The target is a globin domain-containing protein from Actinoallomurus.

Target sequence: MDAQRLKDNFAQVADHGMEVADYFYADLFQGNPGYRSLFPASMARQQKVLLEALAQIVAWVDNTEELVPYLQQLGRRHQGFGITAEHYAEVGGSLIATLRYFSGDSWSPELEKDWAAAYGVVSEVMLTAGSEG

Starting nanobody, numbered sequentially along the chain: QVQLVESGGGLVQAGGSLRLSCAASGATLDLYLVTWFRQAPGKEREFVAAVNLKEGTKTYLPSVKGRFTISRDNAKNTVYLQMSSLKPEDTAVYYCGGDTGLGGLLKIEPEYWGQGTQVTVSS

Backbone model:
């Protein structure tokens, strides 16, 4: 996994602003219609928080000393909300679809593999932290 | 608008018990998760216990598991933290936090906070 490649790609995607979060939630809810009612009627704050969380995770993707405690805290919150491995898998699929859409011609099989690997590590840390409770 | 109000704190001797209350009010209860946190002087706020109001699932900080019990009273829109076998290290301001759905999923902190209630455990 190439940390700089992920950071460079995310910077490009993030230049699209809130459209990124809008696309992500639209894809997630289309694939999982039952998820929509679990979120507030207004999605503006959730969209902003998503972009902030992604930016933080990407910024620390090569800094495990900062990333792991952060992910463990999020994982415990996810467990409290009843989030399961299946939920993480659906979110991961929508996240990768979103990154691909906004990357356009810069998307590659190598980049997709790197994002899938990074998401796999992130979700595993979060799942493990929740189940330790 | 959801408002959370903690009560039930006070001074208690080690080995004693207290029951904290977190009363929710405001526009209808779309609370999904209620979490108790605590913050001792000079320390970071830490998770203590949570209850999922949709599924009933409860989680606890390992050091309080078996001593603290989180519960709810749906009729009164109130979540309780029953604290037993209290120790001086349990001394802190206790806060309840609330989340209305998955909107707070990606934040370390809950959407809504109470003002806190002081618990002091003397030796």
């Amino acid at each position: 996994m190439d940390a700089q490649r992920l950071k460079d790609n995310f910077a490009q995607v993030a230049d699209h602003g809130m459209e990124v979060a809008d696309y992500f939630y639209a894809d997630l809810f289309q694939g999982n219609p039952g998820y929509r009612s679990l979120f507030p009627a207004s999605m503006a704050r959730q969209q902003k928080v998503l972009l902030e969380a992604l930016a933080q995770i990407v910024a620390w993707v090569d800094n495990t000393e900062e990333l792991v405690p952060y992910l463990q805290q999020l994982g415990r919150r996810h467990q409290g909300f009843g989030i399961t491995a299946e939920h993480y898998a659906e979110v991961g699929g929508s996240l990768i679809a979103t990154l691909r859409y906004f990357s356009g011609d810069s998307w590659s099989p190598e980049l997709e593999k790197d994002w899938a690997a990074a998401y796999g590590v992130v979700s595993e840390v979060m799942l493990t932290a929740g189940s330790e409770g | 608008q959801v408002q959370l109000v903690e009560s039930g704190g006070g001074l208690v001797q080690a080995g004693g018990s207290l029951r904290l209350s977190c009363a929710a009010s405001g526009a209808t209860l779309d609370l999904y998760l209620v979490t108790w946190f605590r913050q001792a002087p000079g320390k970071e706020r830490e998770f203590v216990a949570a209850v999922n109001l949709k599924e009933g699932t409860k989680t606890y900080l390992p050091s309080v598991k078996g001593r603290f019990t989180i519960s709810r009273d749906n009729a009164k829109n109130t979540v309780y933290l029953q604290m037993s076998s209290l120790k001086p290290e349990d001394t802190a301001v206790y806060y309840c936090g609330g989340d209305t759905g998955l909107g707070g999923l990606l934040k370390i902190e809950p959407e809504y906070w109470g003002q806190g209630t002081q618990v002091t455990v003397s030796s």

All structures and binding effects described here are computed predictions, and none has been measured.

## Positions 32, 99 and 103

What happens when the binder changes Y to G at position 32, D to G at 99 and G to V at 103? The mutant is strongly disfavored by the calculation. In the parent sequence, the best design so far, Y32 (CDR1) and D99 (CDR3) lie against target F81, D99 forms a salt bridge with target R77, and the G103 backbone hydrogen-bonds to target Q46. The mutant has no reliable pose, and the mutations' effects cannot be separated.

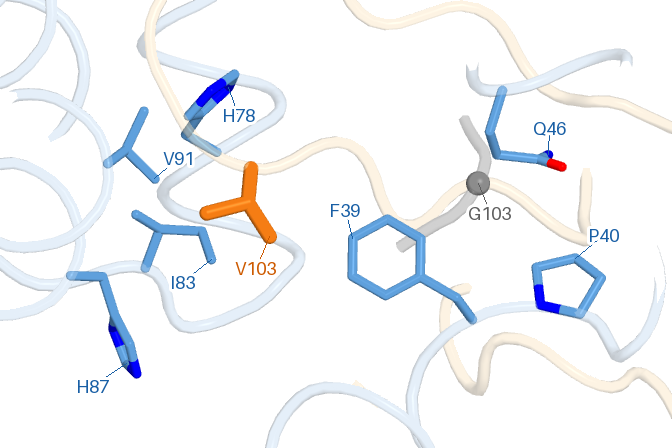
G to V at position 103, laid onto the parent pose near target F39, Q46 and H78, with the old side chain gray, the new one orange and target residues blue. Throughout, dashed lines are the polar contacts of just the one model drawn; a bond that most other predictions lack is treated as absent in the text.

## Position 105

How does L to R at position 105 in CDR3 fare? It brings a large predicted loss and no dependable pose. L105 nestles against target H78, F81 and I83, with a backbone hydrogen bond to H78. This largely nonpolar patch probably accommodates a long, charged side chain poorly.

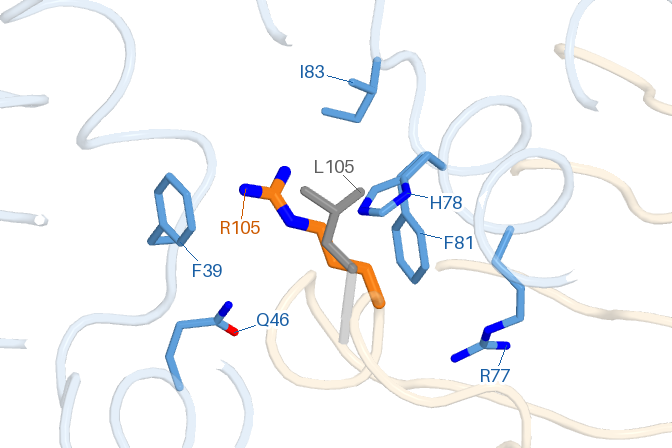
L to R at position 105, beside target H78, F81 and I83.

## Positions 32, 99 and 107

What about Y to D at position 32, D to S at 99 and K to R at 107? This mutant ranks far lower, with no settled pose. Arginine retains the charge of K107, which touches target V49 and hydrogen-bonds through its backbone to target R77. The other mutations remove an aromatic ring beside target F81 and the charge that pairs with R77, either of which could be costly.

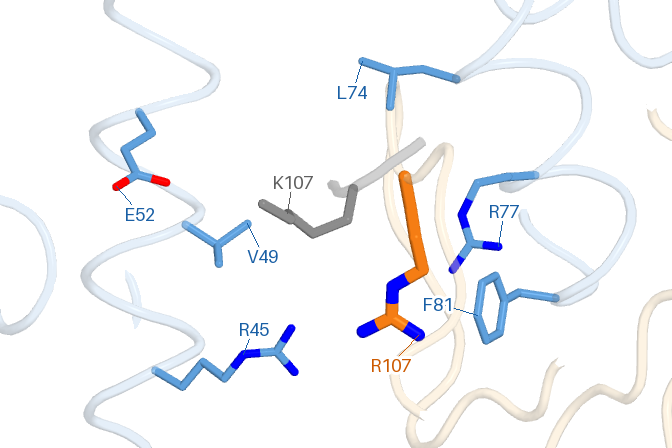
K to R at position 107, laid onto the parent pose near target V49 and R77.

## Positions 99 and 107

What follows from D to E at position 99 with K to L at 107? The pair is predicted to impair binding, and its pose is uncertain. Glutamate keeps the negative charge but is longer, so it may fit less well against target R77 and F81. The leucine replacing lysine beside target V49 could also be responsible.

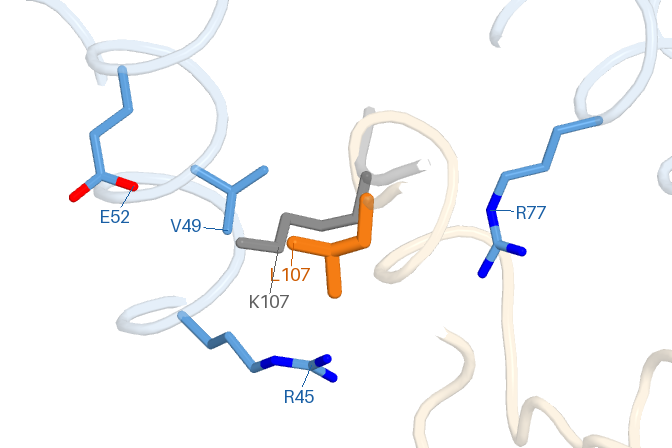
K to L at position 107, near target R45, V49 and R77.

## Positions 32, 33 and 110

How does the binder respond to Y to R at position 32, L to F at 33 and P to K at 110? The calculation heavily disfavors the mutant and cannot place it reliably. Y32 and L33 both contact target F81, L33 also meets target G80, and P110 only grazes target R77. Crowding around F81 or added positive charge near R77 might explain the loss.

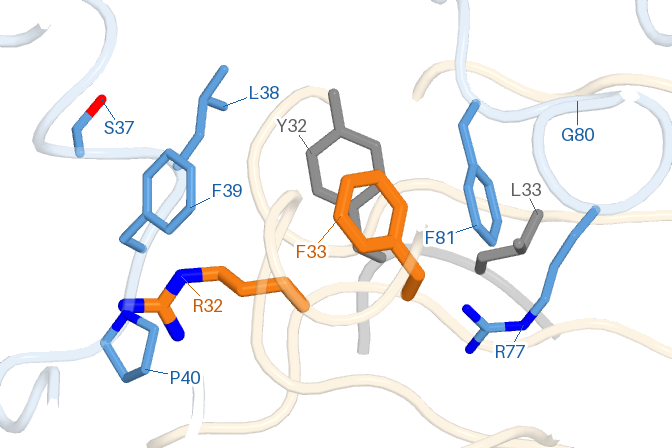
Y to R at position 32 and L to F at 33, near target G80 and F81.

## Positions 108 and 110

What comes of I to Q at position 108 and P to W at 110? A large predicted loss follows, with no trustworthy pose. I108 in CDR3 rests on target Y70, Q73 and L74. Glutamine makes that contact more polar, while tryptophan adds bulk near target R77, and neither mutation is tested alone.

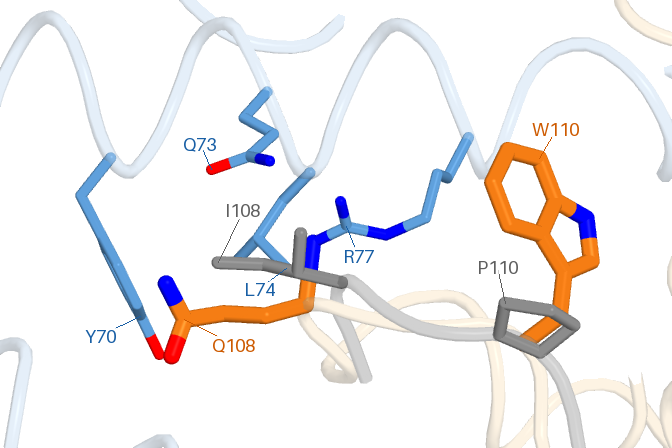
I to Q at position 108 and P to W at 110, beside target Y70, Q73, L74 and R77.

## Positions 52 and 101

Where do N to V at position 52 and G to W at 101 leave the design? It ranks much lower, and its placement is unresolved. Valine cannot make the side-chain hydrogen bond that N52 in CDR2 offers the backbone of target G80. G101 only brushes target F81, and a rigid tryptophan ring may be too large there.

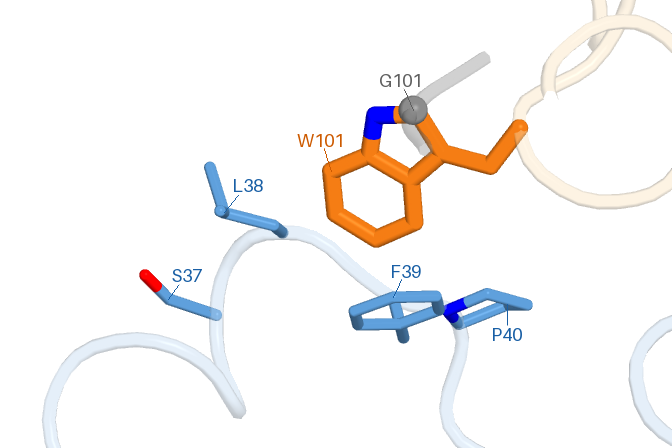
G to W at position 101, near target L38, F39 and P40.

## Position 99

What does D to W at position 99 do alone? It is predicted to impair binding severely, leaving no reliable pose. Tryptophan cannot form the salt bridge with target R77 and needs much more room beside target F81. Lost charge and added bulk may both contribute.

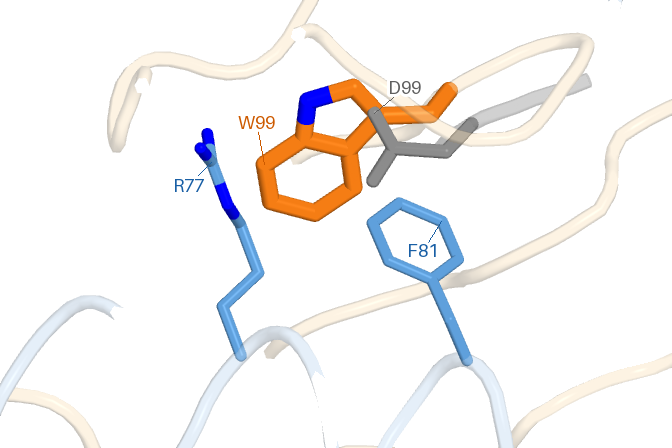
D to W at position 99, beside target R77 and F81.

## Positions 33 and 108

What is the effect of L to V at position 33 and I to N at 108? Predicted binding is about unchanged, so the parent sequence stays. V33 still touches target F81 but no longer G80, and N108 exchanges packing for a hydrogen bond to target Q73. Binder N52 loses its bond to G80, while framework residues F47 and P62 reach target R77 and R76, respectively. These gains and losses may offset each other.

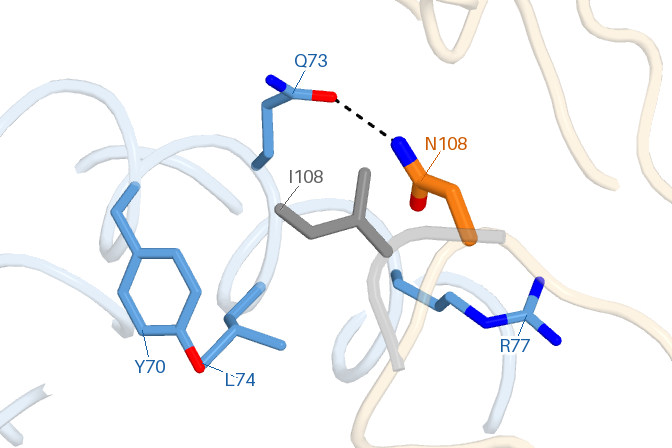
I to N at position 108, near target Y70, Q73 and L74.

## Positions 105, 110 and 111

How do L to I at position 105, P to I at 110 and E to M at 111 perform together? They are strongly disfavored by the calculation, with no convincing pose. Isoleucine keeps position 105 nonpolar beside target F81 and I83, and P110 and E111 have little or no target contact to lose. The contacts do not explain this result, though replacing proline could alter the shape of CDR3.

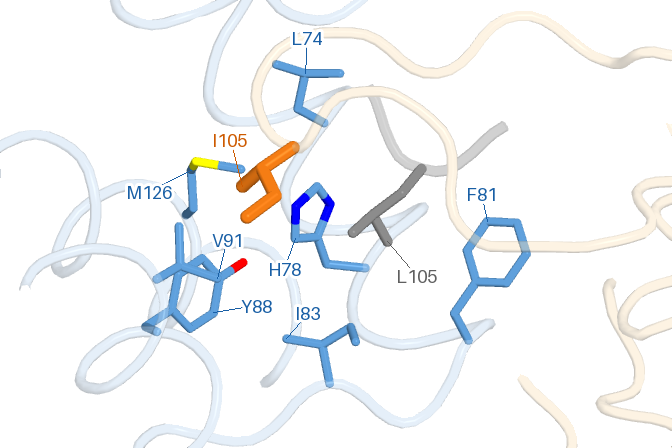
L to I at position 105, laid onto the parent pose near target H78, F81 and I83.

## Position 107

Does K to S at position 107 matter? The mutant ranks about level with the parent sequence and is not adopted. S107 gives up contact with target V49 but keeps the backbone hydrogen bond to target R77, suggesting that lysine's length and charge are dispensable.

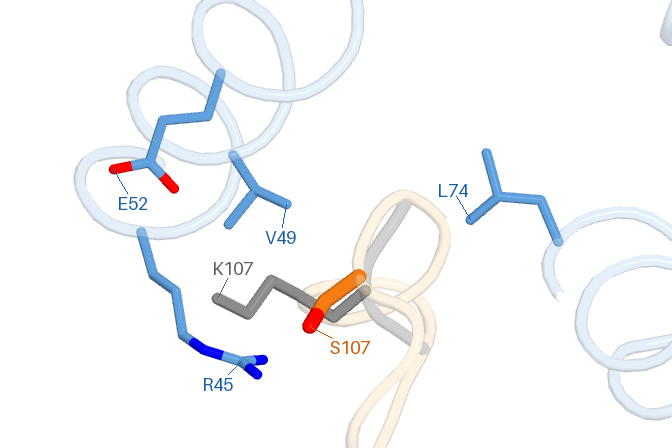
K to S at position 107, near target R45 and V49.

## Position 55

What does E to R at position 55 in CDR2 change? The calculation is essentially indifferent, and the parent sequence stands. E55 hardly reaches target G82, whereas R55 hydrogen-bonds to its backbone. A bond at the edge of the interface may gain little over bonding to water.

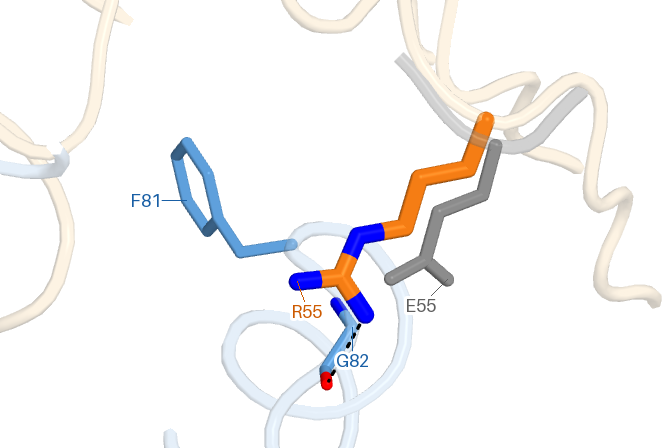
E to R at position 55, beside target F81 and G82.

## Position 101

How does G to L at position 101 turn out? It is predicted to improve binding, and the mutant becomes the parent sequence. Where glycine offered almost no contact, L101 packs against target L38 and F81. Binder L102 shifts from those residues toward target P40, and binder L105 loses its packing on target H78. Covering nonpolar surface with a moderately sized side chain probably outweighs these losses.

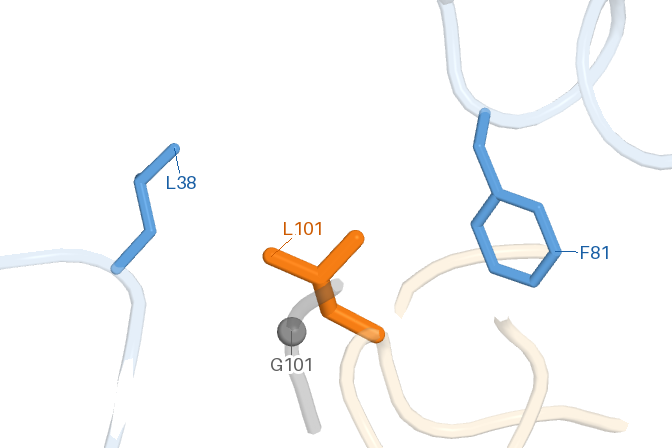
G to L at position 101, beside target L38 and F81.

## Positions 106, 107 and 108

What results from L to D at position 106, K to S at 107 and I to L at 108? The combination yields a predicted gain and is carried forward. D106 retains leucine's contacts with target V49 and L50 and hydrogen-bonds to target Q46 and H78, where leucine had only a backbone bond to H78. S107 and L108 preserve their predecessors' contacts. Elsewhere, binder Y32 and L102 gain hydrogen bonds to the backbones of target F81 and L38, respectively, and binder L101 moves from F81 toward target P40. The polar contacts of D106 plausibly help, but its contribution is not isolated.

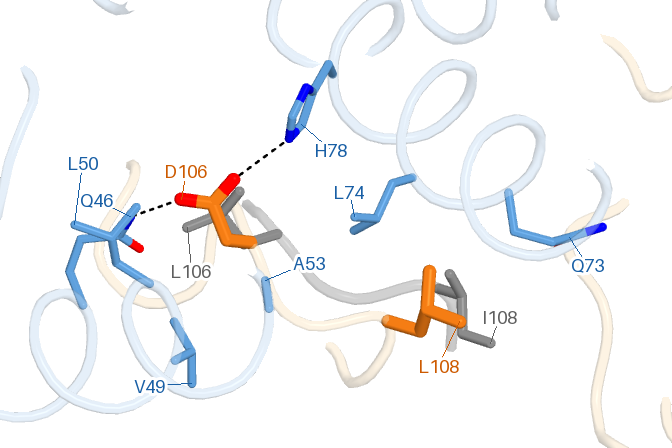
L to D at position 106 and I to L at 108, near target Q46, L50, L74 and H78.

## Positions 102 and 105

What about L to R at position 102 with L to I at 105? This mutant ranks higher and becomes the new parent sequence. R102 leaves target L38, F39 and F81 to lie against P40. I105 trades packing on target H78 for F39, keeping F81, I83 and its backbone bonds to Q46 and H78. The binder's G103 backbone switches its bond from Q46 to target R45, while binder Y32 loses its bond to F81. Neither mutation can take sole credit, but the earlier loss with I105 now seems more likely to reflect its accompanying mutations or sequence context.

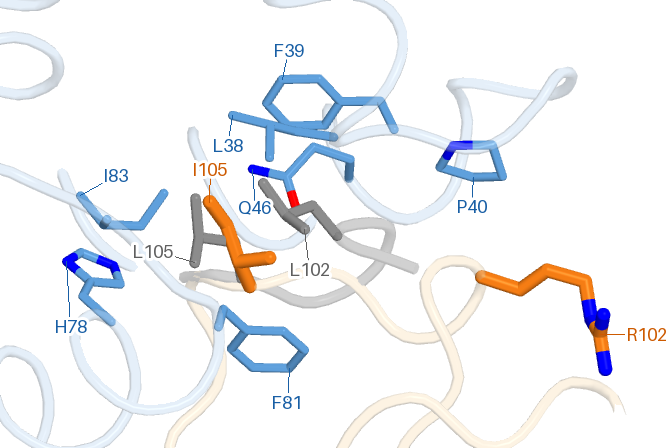
L to R at position 102 and L to I at 105, near target F39, P40, F81 and I83.

## Positions 32, 99 and 108

What do Y to R at position 32, D to I at 99 and L to V at 108 produce? The predicted loss is large, and the parent sequence is retained. R32 still contacts target F81, and V108 still meets target Y70, Q73 and L74. I99 touches target R77 and F81 but cannot form the salt bridge. That missing charge pair is a plausible cause, consistent with the other uncharged replacements at 99.

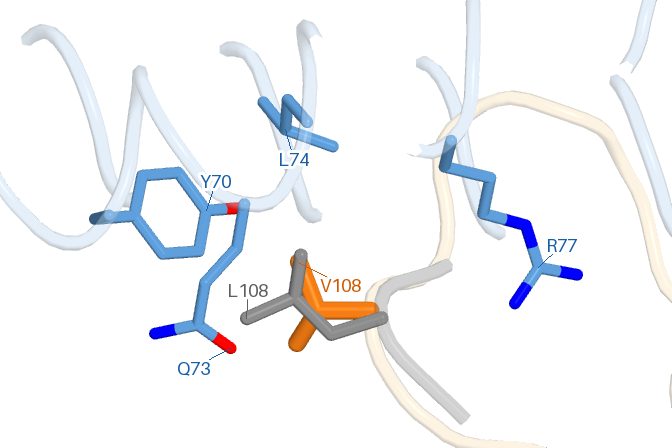
L to V at position 108, beside target Y70, Q73 and L74.

## The resulting design

The best design carries L101, R102, I105, D106, S107 and L108, all in CDR3. It ranks far higher than the start and has a confidently predicted interface.

Its sequence: QVQLVESGGGLVQAGGSLRLSCAASGATLDLYLVTWFRQAPGKEREFVAAVNLKEGTKTYLPSVKGRFTISRDNAKNTVYLQMSSLKPEDTAVYYCGGDTLRGGIDSLEPEYWGQGTQVTVSS

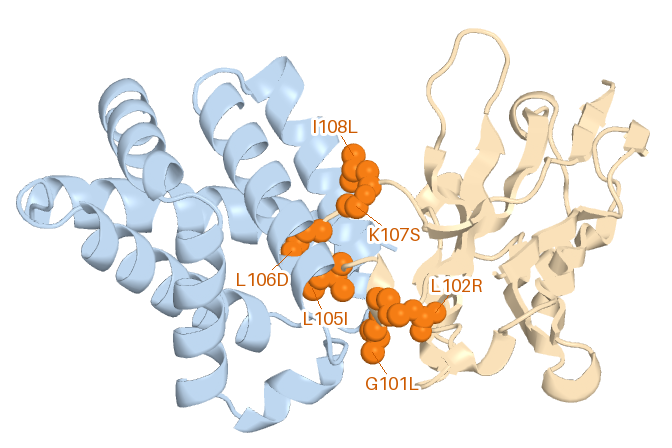
The whole complex, with the target pale blue, the binder pale orange and side chains that differ from the start as orange spheres.

## What the target asks of a binder

The predictions favor nonpolar coverage around target L38, F39, F81 and I83, supplied by binder Y32, L33, leucine at 101 and isoleucine or leucine at 105. They also favor aspartate at 99 opposite target R77: every mutant replacing it ranks lower, although only tryptophan is tested alone.

The best-ranked design places aspartate at 106 to hydrogen-bond with target Q46 and H78, arginine at 102 against target P40, and leucine at 108 against target Y70, Q73 and L74. Position 107 appears to act mainly through its backbone, so serine suffices.

The calculations argue most directly against arginine at 105 and tryptophan at 99. Replacing Y32, G103 or P110, or putting tryptophan at 101, also calls for caution, though those predicted losses come only from combined mutations.